Q: The starting design is a 91-residue minibinder against YhbY, a bacterial RNA-binding protein involved in ribosome assembly.

Target: MRSLTGKQKRHLRGLGHHLNPVVQMGQKGTSEPLVLKVRHELRAHELIKIRVSSDCKASAKEAGAALAEQCDAQLVQVIGRMVLLYRGRTTDPEIELP

Starting binder: MNEMEKKLGELVKKKSAEELIEIIENSKDEDIAVDLFYEMYSDAFNRGDEERLKKIKEWVQSEEFKKVVERSSKEIQKDFGYYVHDVLGIQ

This is the structural model for those sequences.
């Protein structure tokens, strides 16, 4: 997956600011069921927010990086316990990147 | 992570808040200025560096920061506005 430019990341961060988390990573961290759920959400919306529970041993940055790698997605933002992930669809894309 | 993002992240880890602020204020590249601002803030917030966060919040209300924003293109002014208003919560 190609890296996003700074401009593209800034665009996505603005779009994602008001998103509610659609997935929560719990105490067990990344798991195959979680990865599959994240992939499903990314196909549906391209840009999603994930909350990393305080019970998770990994930091939000570590968890976000691992999820991005396993889901073939880009890590757009990590602030606090919120992780913003992006995976553009090659067919019928919803988000147009600058 | 693109190559520039890696460089900015490394810079944030080895420079003081005052040094980073000076780099942003003197930058001729507006994309570097706004991206370094984001990296500095996000790193400080995620590490719980309250002292650096306080310095950043005071600085964004200064005339020096206003000059950085005003000399930038309209697109970059919008990005700074998002970070200051929505991310930092400063009116």
């Amino acid at each position: 997956m190609r890296s996003l430019t700074g401009k593209q990341k800034r665009h996505l961060r603005g779009l994602g600011h008001h998103l509610n988390p659609v997935v929560q990573m719990g105490q067990k961290g990344t798991s195959e069921p979680l990865v599959l759920k994240v992939r499903h959400e990314l196909r549906a919306h391209e840009l999603i927010k994930i909350r990393v529970s305080s019970d998770c041993k990994a930091s939000a940055k570590e968890a976000g990086a691992a999820l991005a790698e396993q889901c073939d997605a880009q890590l757009v933002q990590v602030i606090g316990r919120m992780v913003l992930l992006y995976r553009g669809r090659t067919t019928d894309p919803e988000i147009e990147l600058p | 992570m693109n190559e520039m993002e890696k460089k900015l992240g490394e810079l944030v880890k080895k420079k003081s808040a005052e040094e980073l602020i000076e780099i942003i204020e003197n930058s001729k590249d507006e994309d570097i200025a706004v991206d370094l601002f984001y990296e500095m803030y996000s790193d400080a917030f995620n590490r719980g560096d309250e002292e650096r966060l306080k310095k950043i919040k005071e600085w964004v209300q200064s005339e020096e920061f206003k000059k950085v924003v005003e000399r930038s293109s309209k697109e970059i002014q919008k990005d700074f506005g998002y970070y200051v208003h929505d991310v930092l919560g400063i009116q």

How does it sit?

A: Mainly on its helices 3 and 6, though every structure and binding effect here is computed, not measured. Binder Asp31, Asp35 and Asp79 form salt bridges with target Arg10, with Val34 alongside. Binder Tyr38, Tyr82 and Tyr83 gather around target Arg13, while Tyr82 and Asp86 meet target His17. Binder Phe45 and Asn46 cover target Val78 to Gly80, and binder Asn2 and Glu5 reach target Leu4 and Lys9. Each trial mutates the template, meaning the best binder so far.

Q: Can I make Glu5 to Asp, Tyr38 to Glu and Asp86 to Gln without losing binding?

A: No, predicted binding drops. In the template, these residues pair with target Lys9, lie against target Arg13 and touch target His17, respectively. The variant cannot be placed reliably, so its contacts are unknown. Losing the aromatic ring may matter, but the three mutations cannot be separated.

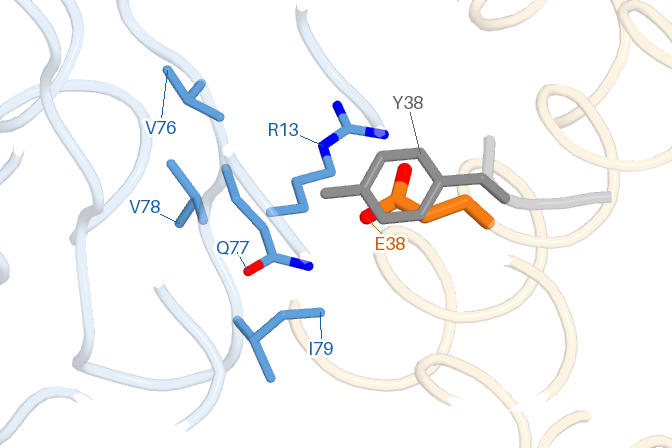
Binder Tyr38 to Glu near target Arg13, Gln77 and Ile79, with the old side chain gray, the new one orange and target residues blue. The close-ups each come from a single predicted structure, whose polar contacts are dashed; the text follows the consensus of the predictions, so the two can differ.

Q: Does Tyr83 to Arg hurt binding?

A: Yes, it is predicted to. Tyr83, on helix 6, hydrogen-bonds to target Arg13, and with arginine there no dependable complex emerges. A positive charge is probably unwelcome beside the target's arginines.

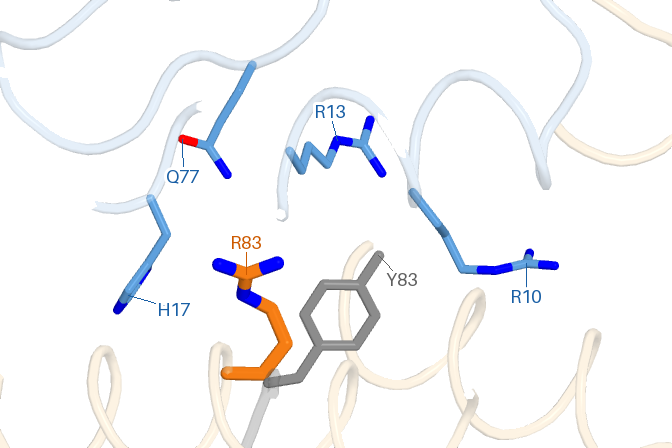
Binder Tyr83 to Arg, with target Arg10, Arg13, His17 and Gln77.

Q: Say whether Asp86 to Thr raises binding.

A: It doesn't; it lowers predicted binding sharply. Asp86 rests against target His17, whereas the threonine variant has no clear docking position. Threonine removes the charge and branches close to the backbone, and either could suit this helical site poorly.

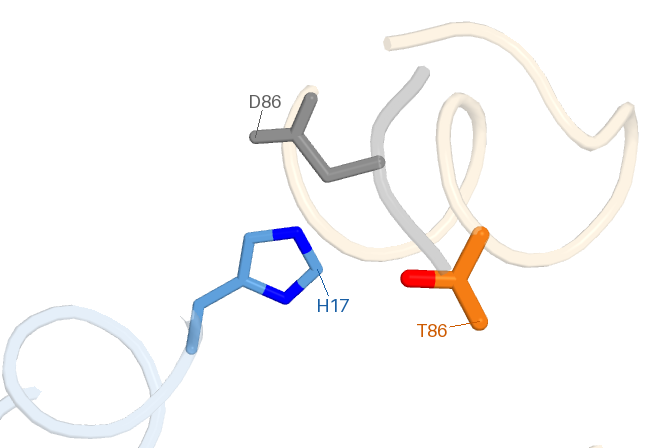
Binder Asp86 to Thr beside target His17, with the variant laid onto the earlier design's pose.

Q: Do Asn2 to Asp, Phe45 to Trp and Tyr83 to Phe together gain affinity?

A: No, computed affinity falls a long way. In the template, Asn2 hydrogen-bonds to the backbone of target Leu4, Phe45 covers target Ile79 and Gly80, and Tyr83 bonds to target Arg13. The new arrangement is uncertain. The added charge, the bulkier ring or the missing hydroxyl could each be responsible.

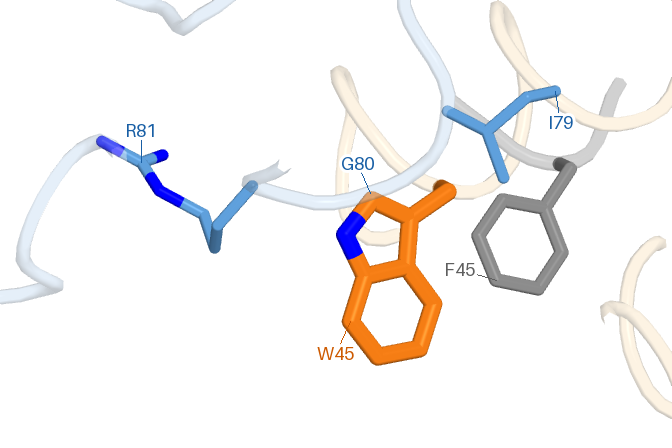
Binder Phe45 to Trp, with target Ile79, Gly80 and Arg81.

Q: What's the verdict on Gly9 to Glu, Asp86 to Glu and Val87 to Ala?

A: Favorable: stronger predicted binding, and all three enter the template. Glu86 keeps the contact with target His17 and adds hydrogen bonds to it and to target Gln77, plausibly because glutamate reaches one carbon farther. Binder position 9 makes no lasting target contact before or after, and Ala87 gives up a faint touch on target Ile79.

Elsewhere, binder Tyr38 gains contact with target Gln77, Tyr83 settles against target Arg13, and His85 hydrogen-bonds to target His17, while binder Tyr82 lets go of Arg13. Glu86 offers the most visible explanation, but the other two mutations may steady their helices, and this trial isolates none.

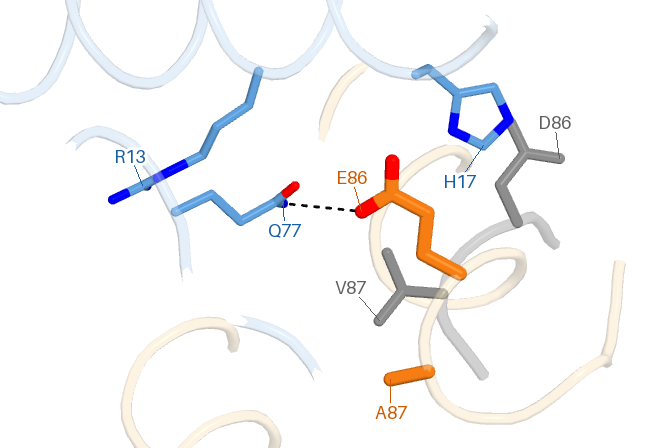
Binder Asp86 to Glu and Val87 to Ala near target Arg13, His17 and Gln77, with the old binder laid onto the new pose.

Q: Can I safely combine Tyr38 to Glu, Asp79 to Gln and Glu86 to Thr?

A: No, binding is expected to drop steeply. This removes the ring lying against target Arg13 and Gln77, a charge paired with target Arg10, and the glutamate bonded to target His17 and Gln77. No trustworthy placement remains, perhaps because several anchors go at once.

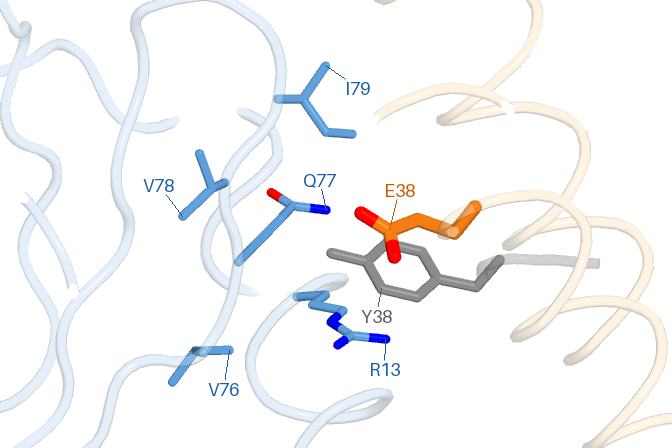
Binder Tyr38 to Glu, with target Arg13 and Val76 through Ile79.

Q: Do Glu75 to Asp, Tyr83 to Glu and His85 to Tyr hurt binding?

A: Yes, badly, in the prediction. All lie on helix 6, where Glu75 grazes target Lys7, and Tyr83 and His85 hydrogen-bond to target Arg13 and His17, respectively. The variant's contacts are unresolved. An acid near Arg13 sounds attractive, but it cannot supply tyrosine's flat surface, which may be part of the loss.

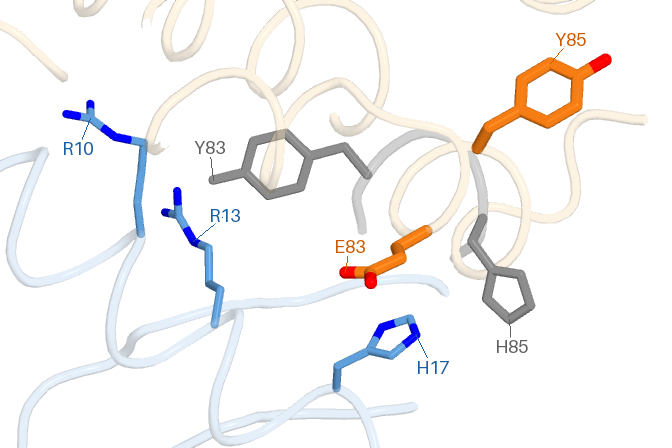
Binder Tyr83 to Glu and His85 to Tyr near target Arg10, Arg13 and His17, with the variant laid onto the earlier design's pose.

Q: Say whether Glu5 to Asp, Tyr83 to Gln and Glu86 to Gln raise binding.

A: They don't; modelled binding is far weaker, with no settled complex. The acid paired with target Lys9 gets shorter, the ring against target Arg13 disappears, and the partner of target His17 and Gln77 loses its charge. Keeping these positions polar is apparently not enough.

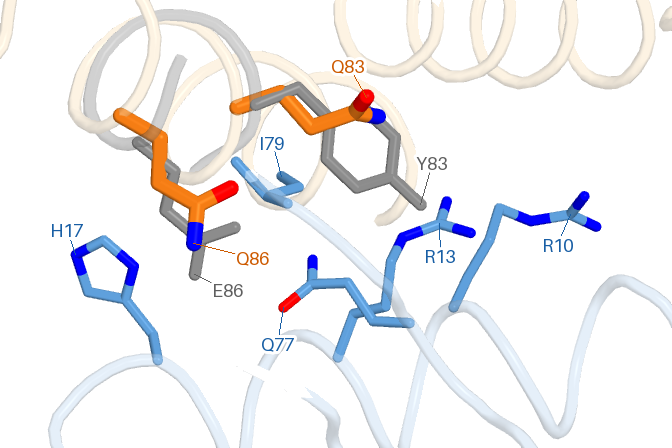
Binder Glu86 to Gln and Tyr83 to Gln, with target Arg13, His17 and Gln77.

Q: Is Leu88 to Phe a gain-of-affinity mutation?

A: No, it reduces predicted affinity. Neither side chain holds a contact with the target, yet the binder shifts. Its Glu39 gains a salt bridge to target Lys61, Phe45 meets target Arg81, and Glu75 meets target Arg10. Meanwhile binder Val34 and Asp35 lose Arg10, and Tyr38 loses target Gln77. The effect looks indirect, possibly through how helix 6 sits within the binder.

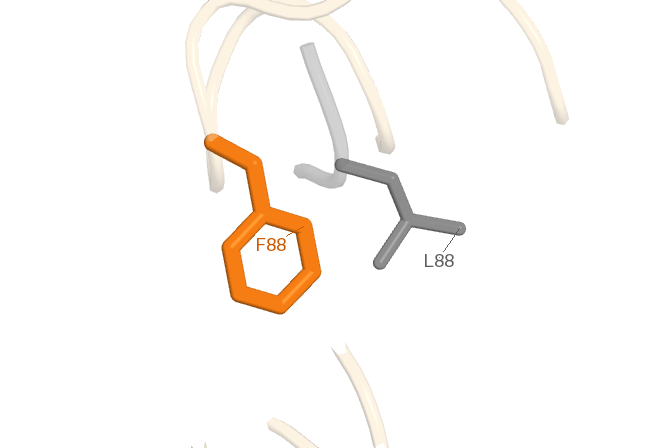
Binder Leu88 to Phe, with no target residue close enough to be drawn.

Q: What's the binding verdict on Val34 to Asp?

A: Unfavorable: much weaker predicted binding. Val34, on helix 3, leans against target Arg10, and the aspartate variant finds no convincing fit. Three binder acids already surround that arginine, so a fourth may crowd like charges while removing a useful nonpolar surface.

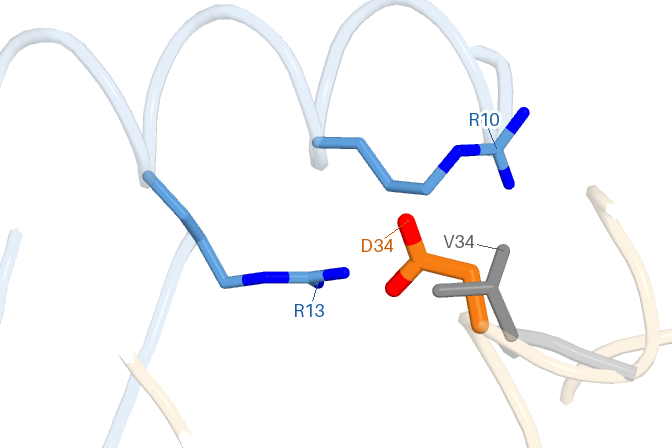
Binder Val34 to Asp, with target Arg10 and Arg13.

Q: Can I make Glu5 to Met, Asp31 to Glu and Val34 to Ile and keep binding?

A: No, computed binding falls heavily, and the binder's position becomes uncertain. Methionine cannot keep the salt bridge to target Lys9, and the other two mutations enlarge side chains that meet target Arg10. That site may be sensitive to size, though the lost charge could also explain the result.

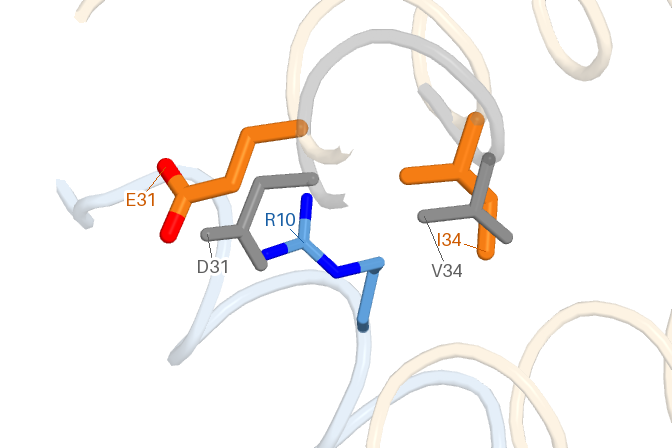
Binder Asp31 to Glu and Val34 to Ile, with target Arg10.

Q: Does Glu86 to His hurt binding?

A: Yes, predicted binding weakens. Histidine lies against target Ile79 instead of hydrogen-bonding to target His17 and Gln77. Binder Tyr38 gains contact with Ile79 as binder Tyr41 loses it, and binder His85 no longer rests on His17. The new packing seemingly does not repay the lost bonds.

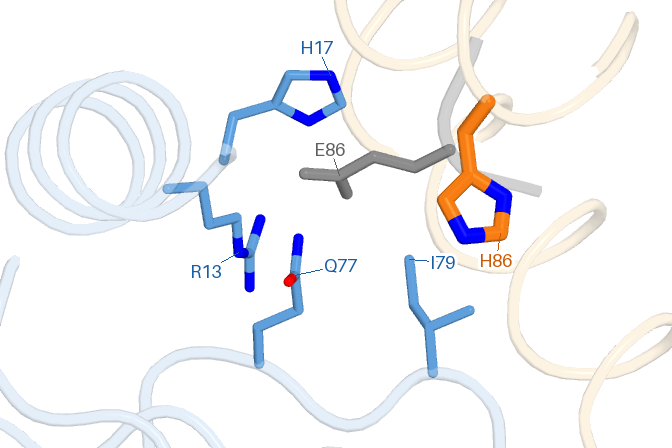
Binder Glu86 to His, with target Arg13, His17, Gln77 and Ile79.

Q: Say whether Asn2 to Gln raises binding.

A: It doesn't; it lowers it in the model. Asn2, in the binder's opening loop, hydrogen-bonds to the backbone of target Leu4, while glutamine only brushes target Ser3. The extra carbon probably carries the same amide out of position.

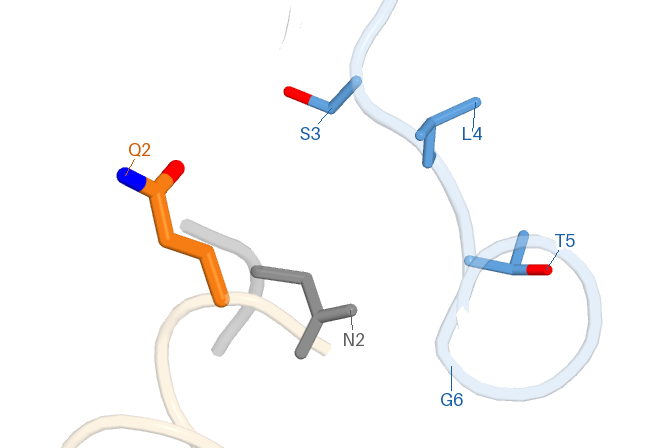
Binder Asn2 to Gln, with target Ser3, Leu4, Thr5 and Gly6.

Q: Do Asn2 to Arg, Tyr38 to Gln and Glu86 to Ser gain affinity?

A: No, expected affinity is greatly reduced. The original residues engage target Leu4, Arg13, His17 and Gln77, and their replacements cannot be located with confidence. Arginine adds positive charge near a basic region, glutamine lacks the ring, and serine has little reach. Any of these might contribute.

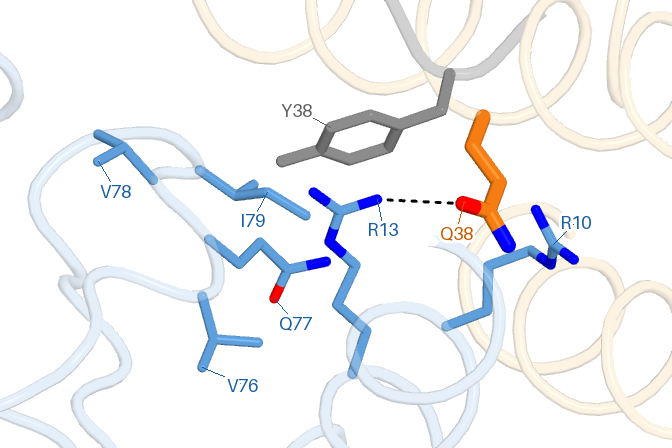
Binder Tyr38 to Gln, with target Arg10, Arg13 and Val76 through Ile79.

Q: What's the verdict on Asn2 to Asp, Ser42 to Pro and His85 to Gly?

A: Unfavorable: far weaker modelled binding, without a reliable arrangement. In the template, Asn2 bonds to target Leu4, Ser42 skims target Val78 and Ile79, and His85 bonds to target His17. Proline and glycine both tend to destabilize helices, so the damage may extend to the shape of binder helices 3 and 6.

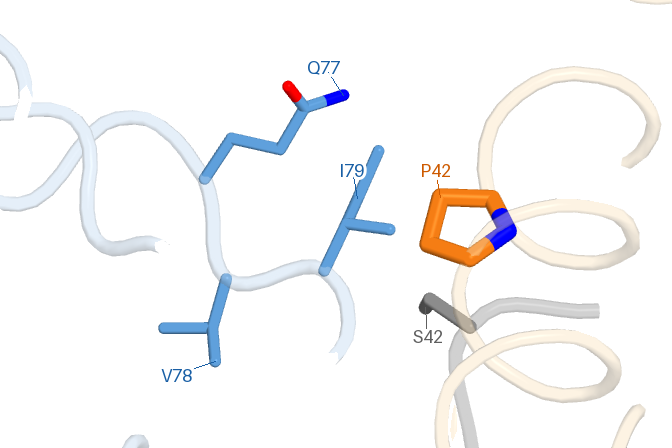
Binder Ser42 to Pro, with target Gln77, Val78 and Ile79.

Q: Can I change Glu86 to Ala without losing binding?

A: No, a large drop is predicted, and the docking is left undefined. Alanine suits a helix, but its side chain cannot hydrogen-bond to target His17 or Gln77. As a lone mutation, it gives good evidence that the glutamate itself matters in this template.

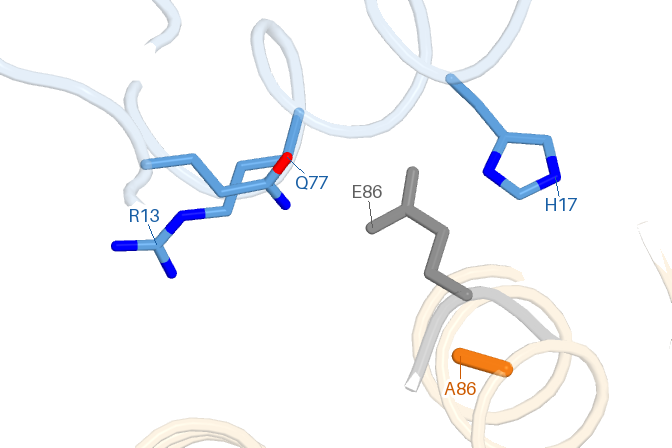
Binder Glu86 to Ala, with target Arg13, His17 and Gln77.

Q: Does Val34 to Arg hurt binding?

A: Yes, severely, by the prediction. A compact neighbor of target Arg10 becomes a long, positive one that may repel it, and no credible complex forms. Since aspartate also fares badly, the position seems to want a small nonpolar side chain over either charge.

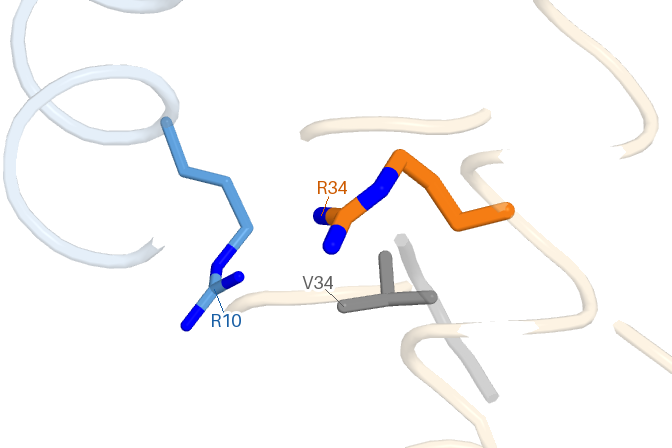
Binder Val34 to Arg, with target Arg10.

Q: Say whether Tyr41 to Ile raises binding.

A: It does, by a large predicted margin, and it joins the template. Tyr41, on helix 3, lies against target Ile79, which isoleucine hardly reaches. However, binder Tyr38 now packs against Ile79, and both it and binder Ser42 hydrogen-bond to the backbone of target Val78. Binder Asn46 gives up its bonds to the backbone of target Val78 and Gly80. The smaller side chain probably lets its neighbors fit better along the target strand.

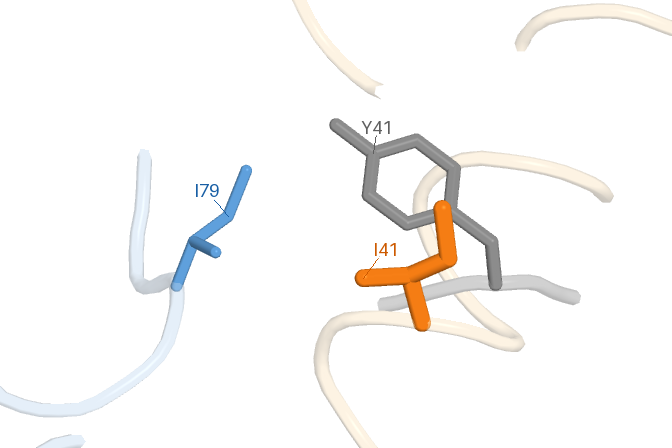
Binder Tyr41 to Ile, with target Ile79.

Q: Which design is best overall?

A: The one carrying Gly9 to Glu, Tyr41 to Ile, Asp86 to Glu and Val87 to Ala. It is predicted to bind far better than the start, with a confidently modelled interface.

Its sequence: MNEMEKKLEELVKKKSAEELIEIIENSKDEDIAVDLFYEMISDAFNRGDEERLKKIKEWVQSEEFKKVVERSSKEIQKDFGYYVHEALGIQ

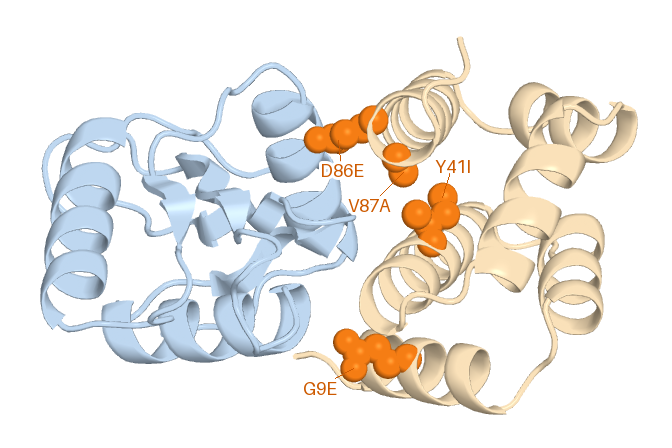
The whole final complex, with the target pale blue, the binder pale orange and the side chains that differ from the start as orange spheres.

Q: What does this target want from a binder?

A: The predictions favor acids and aromatic rings along its basic helix. Binder Glu5 pairs with target Lys9, while Asp31, Asp35 and Asp79 surround target Arg10, backed by nonpolar Val34 and Ile76. Binder Tyr38 and Tyr83 flank target Arg13, and Tyr82 and His85 meet target His17. At binder position 86, glutamate, which links target His17 and Gln77, is preferred to histidine or alanine.

Along the target's strand, they favor isoleucine over tyrosine at binder position 41, with Tyr38 and Ser42 bonding to the backbone of target Val78 and Phe45 covering target Ile79 and Gly80. Nearby, binder Asn46 bonds to target Ser59 and Lys61.

They argue against a charge at binder position 34, arginine at 83 and phenylalanine at 88. Asparagine also outranks glutamine at position 2, although it is not among the final design's main contacts. Replacing Tyr38 or putting proline or glycine in the contact helices looks risky too, but that evidence comes only from combined mutations.